Side-chain swaps in a minibinder against an Mrr domain protein

The target is a type IV restriction endonuclease Mrr domain-containing protein from the Parcubacteria group, possibly one domain of it: MNFLEQLTAEWYQYKGYFVRTNIKYGKNAKGKGGHSGEMDVVAYNPKTKELTHIECSTETVEKKKIEPKFQKKFYTAKENYNKIFSFSFENVKTVAIVGFHKTKNELNLGLNVEIKIIPDFIREITEELKEKNPAQDAIPESYPLLRAIQYSSFFNKN

The starting binder is a helical design of 65 residues: MAQVLRVVEEQGTPVKRRAFRVAQRAYRRGRLTPRVVRRIARRRLRRESRAVQENFATLVEELTQ

Folding the sequences together gives this model.
Amino acid sequence: MNFLEQLTAEWYQYKGYFVRTNIKYGKNAKGKGGHSGEMDVVAYNPKTKELTHIECSTETVEKKKIEPKFQKKFYTAKENYNKIFSFSFENVKTVAIVGFHKTKNELNLGLNVEIKIIPDFIREITEELKEKNPAQDAIPESYPLLRAIQYSSFFNKN
Amino acid sequence: MAQVLRVVEEQGTPVKRRAFRVAQRAYRRGRLTPRVVRRIARRRLRRESRAVQENFATLVEELTQ
């Protein structure tokens, strides 16, 4: 399992979403020579009825290689969102968690794809968890990555 | 509703899966009410955030309409 995929799944589950990960779809999904695509993380919010499709990468490859890769992942997925959960959804939001530098916010990863660079994503998590005392408000053990972040950020804050 | 709860049961953490199984059993016995759904959320998901508890109840209640 990819670290960033697991962290993303934990974060959305902790925030109340229903989450599926590593969803394979398309021709030969049962392994008869592969699949037409895979979704890293899909999160459903029952209050808004929005699906959030998230693709994650820790790769540091150049723009010319990363853009087509993500564009294909989001393009092939768009007719397959109704196959993830049996309940209705009203819209789909697409997110890419990728890149270690703010210049990566300028990537073109697909139509209406929101980019969250990795430092900003980690900062978002850290800022929320650093205020939660592990002795009194521990992150559930079901979220070991978030729990590690809680301990680190709470006990190392000034 | 039972079919949808089974699909959601396959995903998430063990504690969430157990909560959906409890709701599914109550539904099959004709005892799943909004009050029972919220009680399941508070008892089975007590260590989870308020958002998780509320969204569990929202989804189960929506699926029974």

The site centres on a target strand carrying Phe18, Val19 and Arg20. Around it lie target loops bearing Pro46 and Lys47, Phe85 to Ser88, and Pro140 to Tyr143. Nothing here has been assayed, so all structures and effects on binding are computed predictions. Every swap is in the binder and is made on the running best, initially the starting design.

1. Is predicted binding lower or higher after Gln11→Met and Leu59→Phe? Far higher, and this candidate becomes the running best. In binder helix 1, Gln11 rests only against target Arg20. As the pose shifts, Met11 reaches the target's Phe18, Val19, Arg20, Val42, Ala43, Phe85 and Phe87, a largely hydrophobic patch that plausibly suits a flexible, nonpolar chain. In helix 4, Phe59 keeps the leucine's contacts with target Phe18 and Pro46 but loses Phe87. This candidate alone cannot divide the credit.

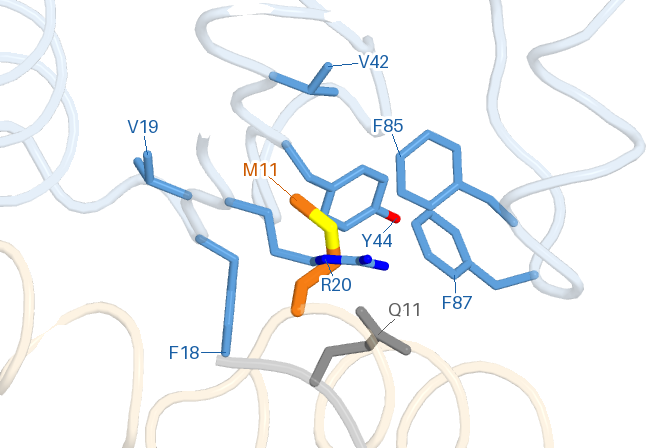
Gln11→Met near target Phe18, Val42, Phe85 and Phe87, with the old side chain gray, the new one orange and the target's residues blue. Each close-up shows one of several predicted models, with close polar atoms joined by dashes; the text follows the consensus of the predictions, so the two can differ.

2. Would the variant with Glu10→Asp and Ser49→Thr be expected to bind less well than the running best? Yes, less well. Glu10, in helix 1, hydrogen-bonds to the side chain and backbone of target Ser86, and its own backbone bonds to target Arg20. The shorter Asp10 keeps the Ser86 bonds but loses Arg20. In a binder loop, Thr49 still holds target Tyr14 but exchanges Tyr143 for Pro140. Either change could be responsible.

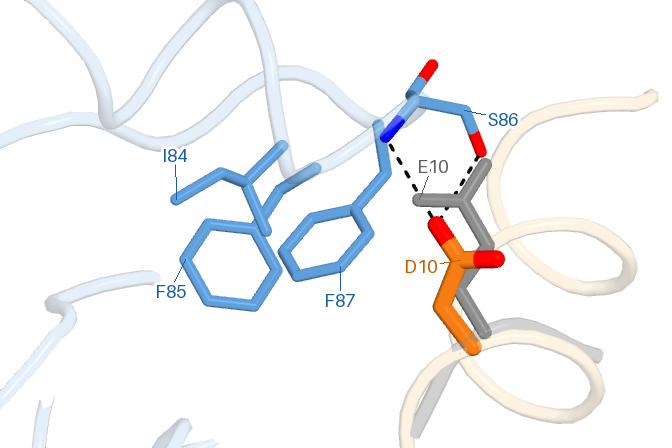
Glu10→Asp beside target Phe85, Ser86 and Phe87.

3. Can I order Glu10→Asp alone without worrying about losing binding? No, predicted binding drops. Here Asp10 leaves target Ser86 and Phe87 altogether and only grazes Val19 and Arg20. Being one carbon shorter may make its hold on that loop less dependable.

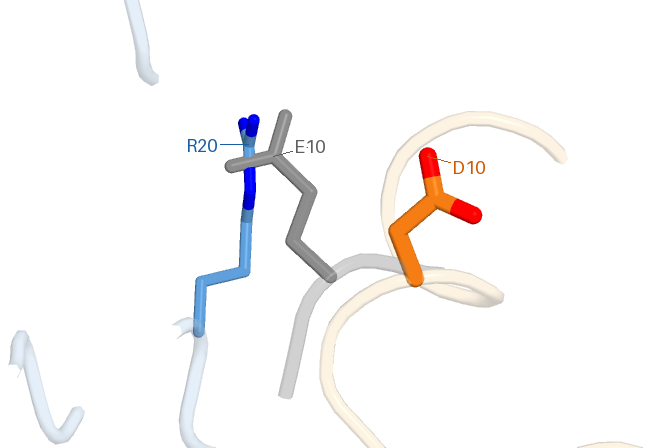
Glu10→Asp with target Arg20.

4. Is the variant with Glu10→Arg and Phe59→Val predicted to out-bind the running best? No, it falls short. Arg10 keeps bonds to target Arg20 and the Ser86 side chain, but loses the Ser86 backbone. The small Val59 touches target Pro46 without reaching Phe18. Both the charge reversal and the thinner packing are possible causes.

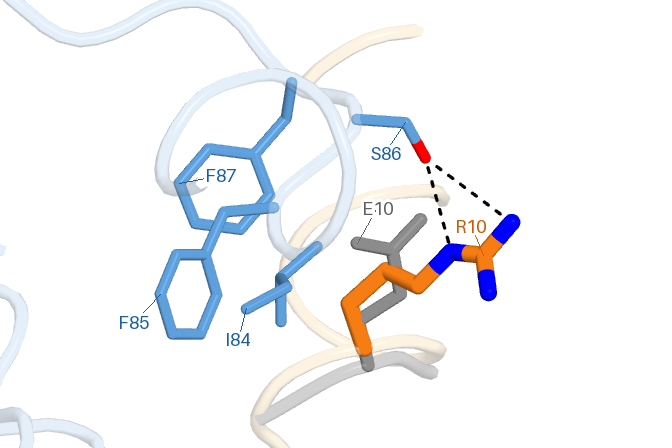
Glu10→Arg beside target Phe85, Ser86 and Phe87.

5. Is modelled binding lower or higher after Glu48→Met? Lower. From its binder loop, Glu48 hydrogen-bonds to target Tyr143, whereas Met48 merely brushes Pro140, Ser142 and Tyr143. A carboxylate is a good partner for a tyrosine hydroxyl, and methionine seems to offer too little packing in exchange.

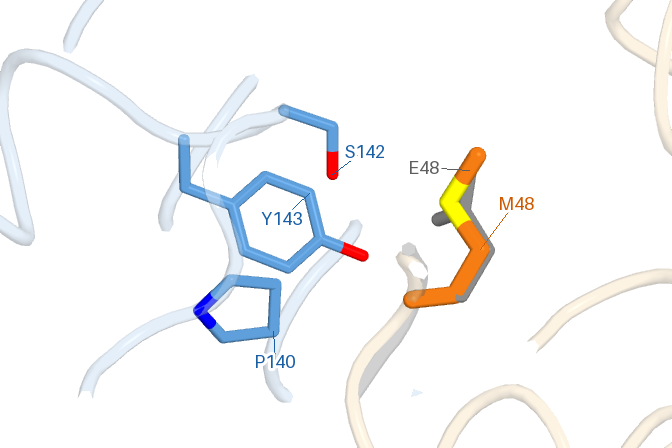
Glu48→Met near target Pro140, Ser142 and Tyr143.

6. Would the Phe59→Leu variant bind less well than the running best? No, it is predicted to bind better, and it takes over. Both side chains lie against target Phe18 and Pro46, so the contacts do not explain the gain, though leucine may fit more comfortably. The running best now differs from the start only by Gln11→Met, which therefore earns the credit for the large predicted improvement.

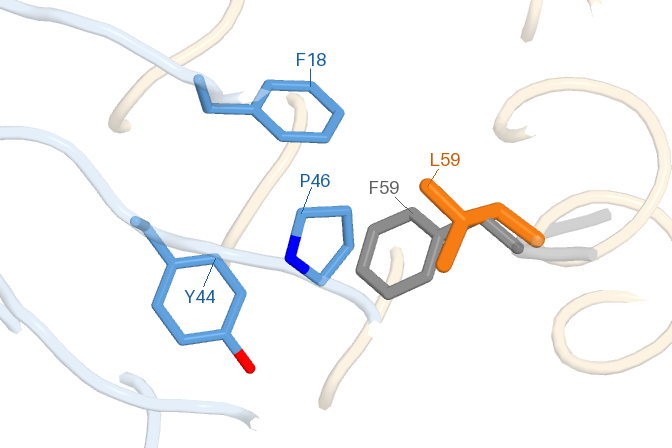
Phe59→Leu near target Phe18, Tyr44 and Pro46.

7. Can I order Glu10→Lys and expect to keep binding? No, predicted binding falls sharply. Lys10 gives up the bonds to target Ser86 and Arg20 and the packing against Phe87, while binder Met11 loses target Val42. Lysine cannot accept hydrogen bonds through its side chain as glutamate does, and its positive charge may be unwelcome near target Arg20.

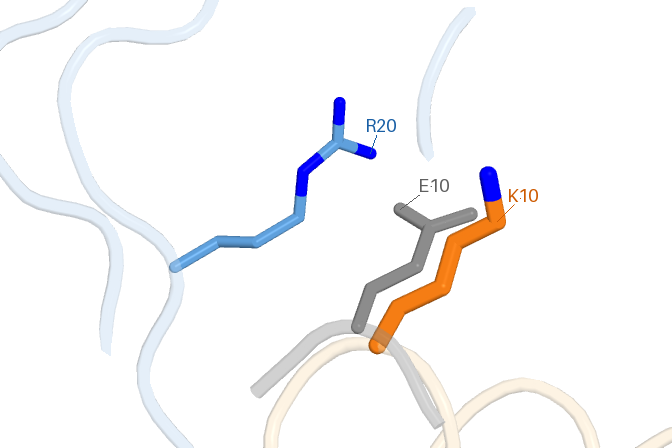
Glu10→Lys with target Arg20.

8. Can the variant with Val7→Glu and Phe20→Tyr out-bind the running best? No, its predicted binding falls far short. Val7, in helix 1, nestles against target Phe18, Tyr44 and Phe87. Glu7 abandons those rings and bonds to target Ser86 in a shifted pose, while binder Glu10 loses its bond to the Ser86 backbone. In helix 2, Tyr20 meets target Phe18 more fully than the phenylalanine does. A charge at an aromatic surface is the likelier problem, but neither swap is tested alone.

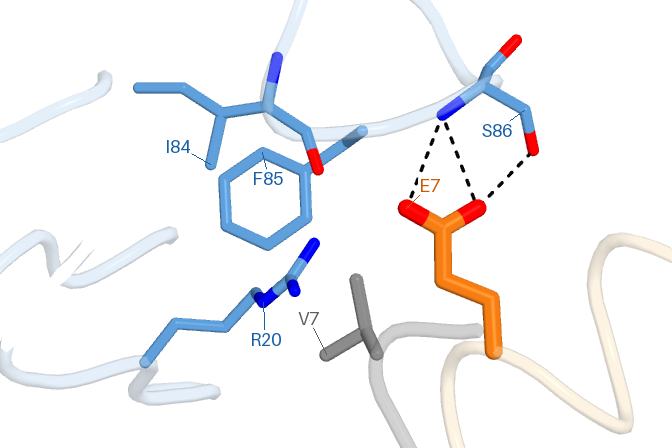
Val7→Glu near target Arg20, Phe85 and Ser86.

9. Is predicted binding lower or higher after Arg6→Met and Asn55→Glu? Neither; it is essentially the same, so the running best stays. Met6, in helix 1, keeps the arginine's contact with target Phe87 and adds Ser86. In helix 4, Glu55 trades the asparagine's hydrogen bond to the target Gly16 backbone for a salt bridge with target Lys47. Gains and losses may simply cancel.

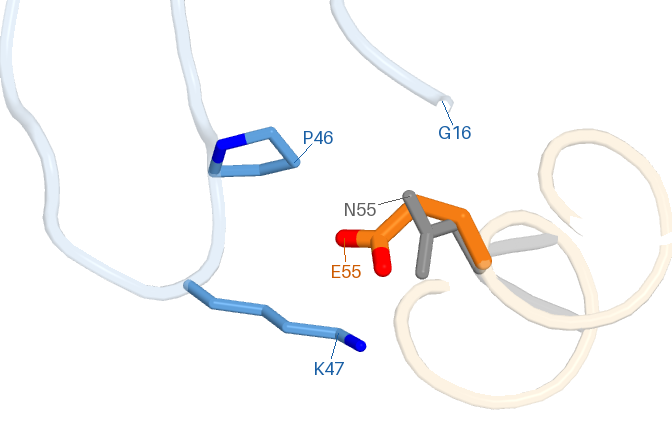
Asn55→Glu near target Gly16, Pro46 and Lys47.

10. Would the variant with Arg6→Glu and Glu48→Tyr be expected to bind less well? Yes, less well. Glu6 hardly reaches target Phe87, which the longer arginine leans on. Tyr48 rests against target Ser142 but forfeits the hydrogen bond to Tyr143. That echoes Glu48→Met, although the swap at position 6 may share the blame.

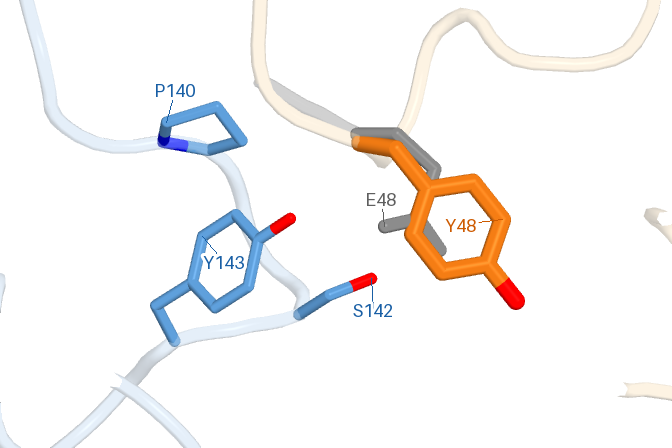
Glu48→Tyr near target Pro140, Ser142 and Tyr143.

11. Can I order Gly12→Leu without worrying about losing binding? Yes, predicted binding holds steady, though the swap is not kept. Gly12, in the loop after helix 1, scarcely meets target Phe18, and Leu12 packs against it. However, binder Val7 and Val8 both lose that ring, so the leucine appears to replace existing packing instead of adding to it.

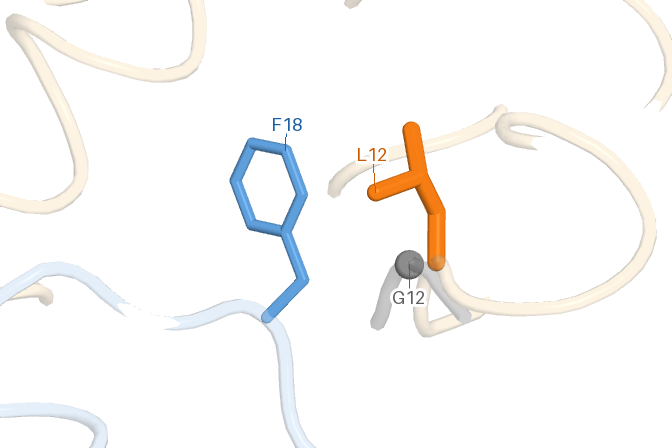
Gly12→Leu beside target Phe18.

12. Is the variant with Met11→Phe and Leu59→Trp predicted to out-bind the running best? No, it falls far short. Phe11 touches the same target residues as the methionine, while Trp59 keeps target Phe18 but loses Pro46. Binder Val8 also leaves Phe18, and binder Glu10 loses target Arg20. Two rigid rings may crowd the interface, but their separate effects are unknown.

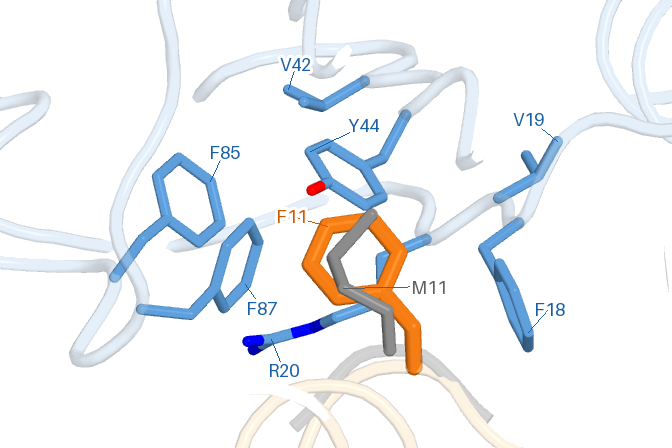
Met11→Phe among target Phe18, Val19, Arg20, Val42, Phe85 and Phe87.

13. Is computed binding lower or higher after Gln3→Leu? Neither; it is about level, and the running best is unchanged. Near the start of helix 1, Gln3 touches target Phe87 and hydrogen-bonds to the side chain and backbone of Ser88. Leu3 keeps only the Phe87 contact. The glutamine's bonds thus seem dispensable, perhaps offset by new contacts from binder Asn55 and Thr58.

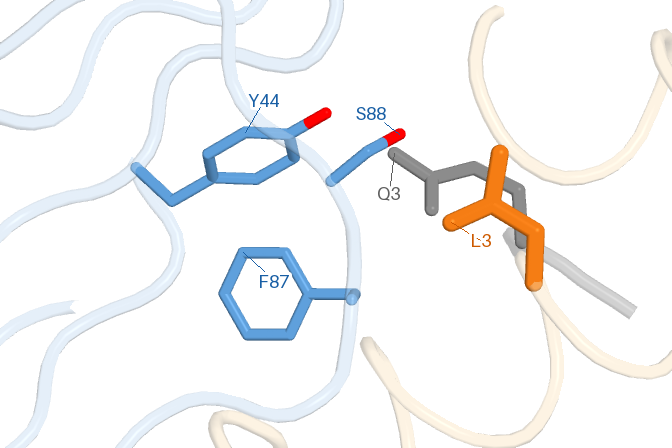
Gln3→Leu near target Tyr44, Phe87 and Ser88.

14. Would Glu10→Asp, now alongside Leu59, bind less well than the running best? No, it is predicted to bind about as well, and it is not adopted. This time Asp10 retains the bonds to target Ser86 and Arg20 and still touches Phe87. Set beside candidate 3, this suggests that aspartate can serve when those contacts survive, though it brings no predicted advantage.

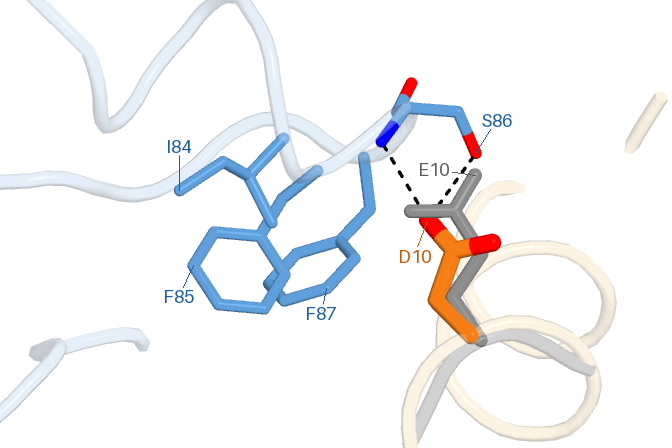
Glu10→Asp beside target Phe85, Ser86 and Phe87.

15. Can I order Val8→Gly and expect to keep binding? No, predicted binding drops. Val8, in helix 1, lies against target Phe18, whereas glycine makes no lasting contact. Other candidates lose this same contact at no apparent cost, so glycine's tendency to loosen a helix may be the better explanation.

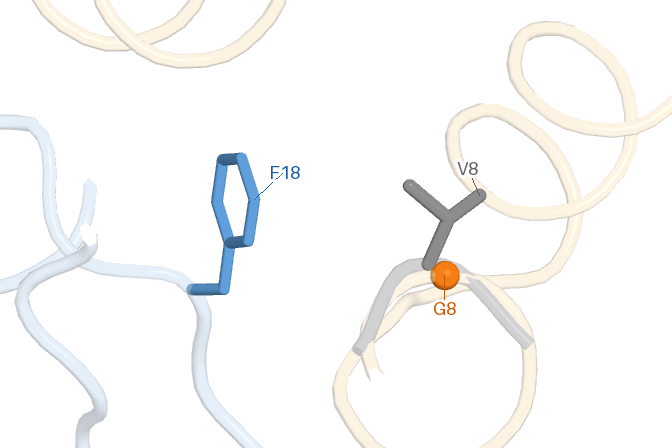
Val8→Gly beside target Phe18.

16. Can the Met11→Asp variant out-bind the running best? No, the prediction is a tie, and Met11 stays. Asp11 keeps target Phe18 but leaves Val42, Phe85 and Phe87, hydrogen-bonding instead to target Gln13 and the Val19 backbone. The pose shifts, and binder Glu10 forms a salt bridge with target Arg20. A different, more polar arrangement apparently makes up for the lost packing.

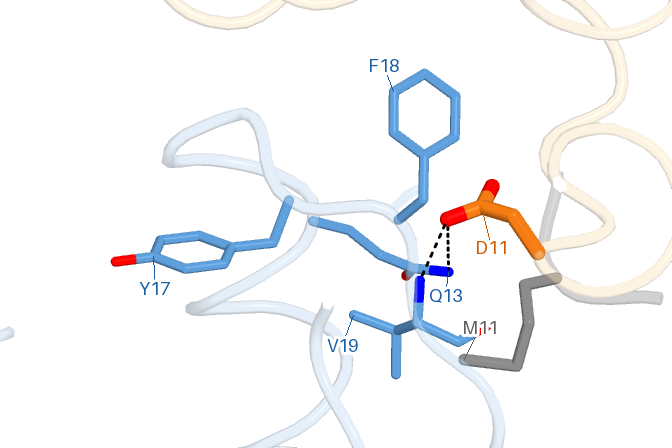
Met11→Asp near target Gln13, Tyr17, Phe18 and Val19.

17. Is predicted binding lower or higher after Glu10→Gln? Neither; it is essentially the same, so Glu10 remains. Gln10 preserves the bonds to target Ser86 and Arg20 and adds a contact with Phe85. Since the amide has glutamate's length without its charge, hydrogen bonding seems to matter more here than being negative.

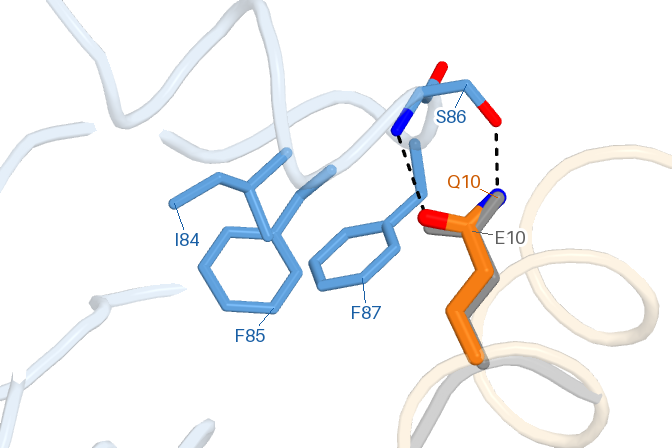
Glu10→Gln beside target Phe85, Ser86 and Phe87.

18. Would the Gln3→Ser variant bind less well than the running best? No, it is predicted to bind better, and it becomes the running best. Ser3 keeps only the hydrogen bond to the target Ser88 backbone, so its own contacts do not explain the gain. In helix 4, binder Glu54 gains a salt bridge with target Lys47, Thr58 meets that same lysine, and Asn55 settles against target Gly16. The smaller side chain may let the whole binder seat differently.

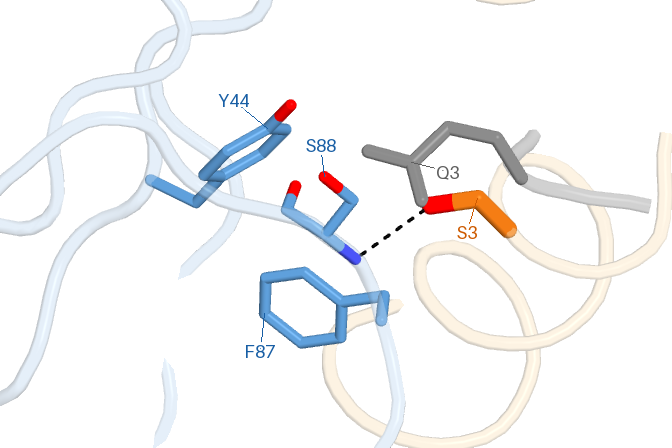
Gln3→Ser near target Tyr44, Phe87 and Ser88.

The best design overall carries Gln3→Ser and Gln11→Met, and is predicted to bind far better than the start, with a confidently modelled interface: MASVLRVVEEMGTPVKRRAFRVAQRAYRRGRLTPRVVRRIARRRLRRESRAVQENFATLVEELTQ

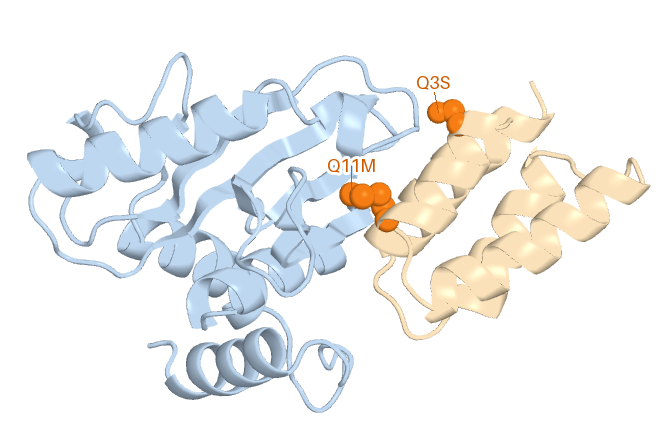
The final complex, with the target pale blue, the binder pale orange and the side chains that differ from the start as orange spheres.

The predictions favor a binder that covers the target's hydrophobic patch with flexible or medium-sized nonpolar side chains. Methionine at position 11 spans target Phe18, Val42, Phe85 and Phe87, although aspartate matches it in another pose. Valine at 7 sits against the target's aromatic rings, and leucine at 59 suits target Phe18 and Pro46 better than phenylalanine does.

Around that core, the predictions favor glutamate or glutamine at 10 to hydrogen-bond with target Ser86, glutamate at 48 for target Tyr143, and a small serine at 3 beside target Ser88. Binder Glu54 and Glu62 pair with target Lys47 and Lys49, though neither is varied here. The predictions argue against lysine at 10, methionine at 48 and glycine at 8. A charge at 7 and large rings at 11 and 59 together also look unfavorable, but that evidence comes only from paired swaps.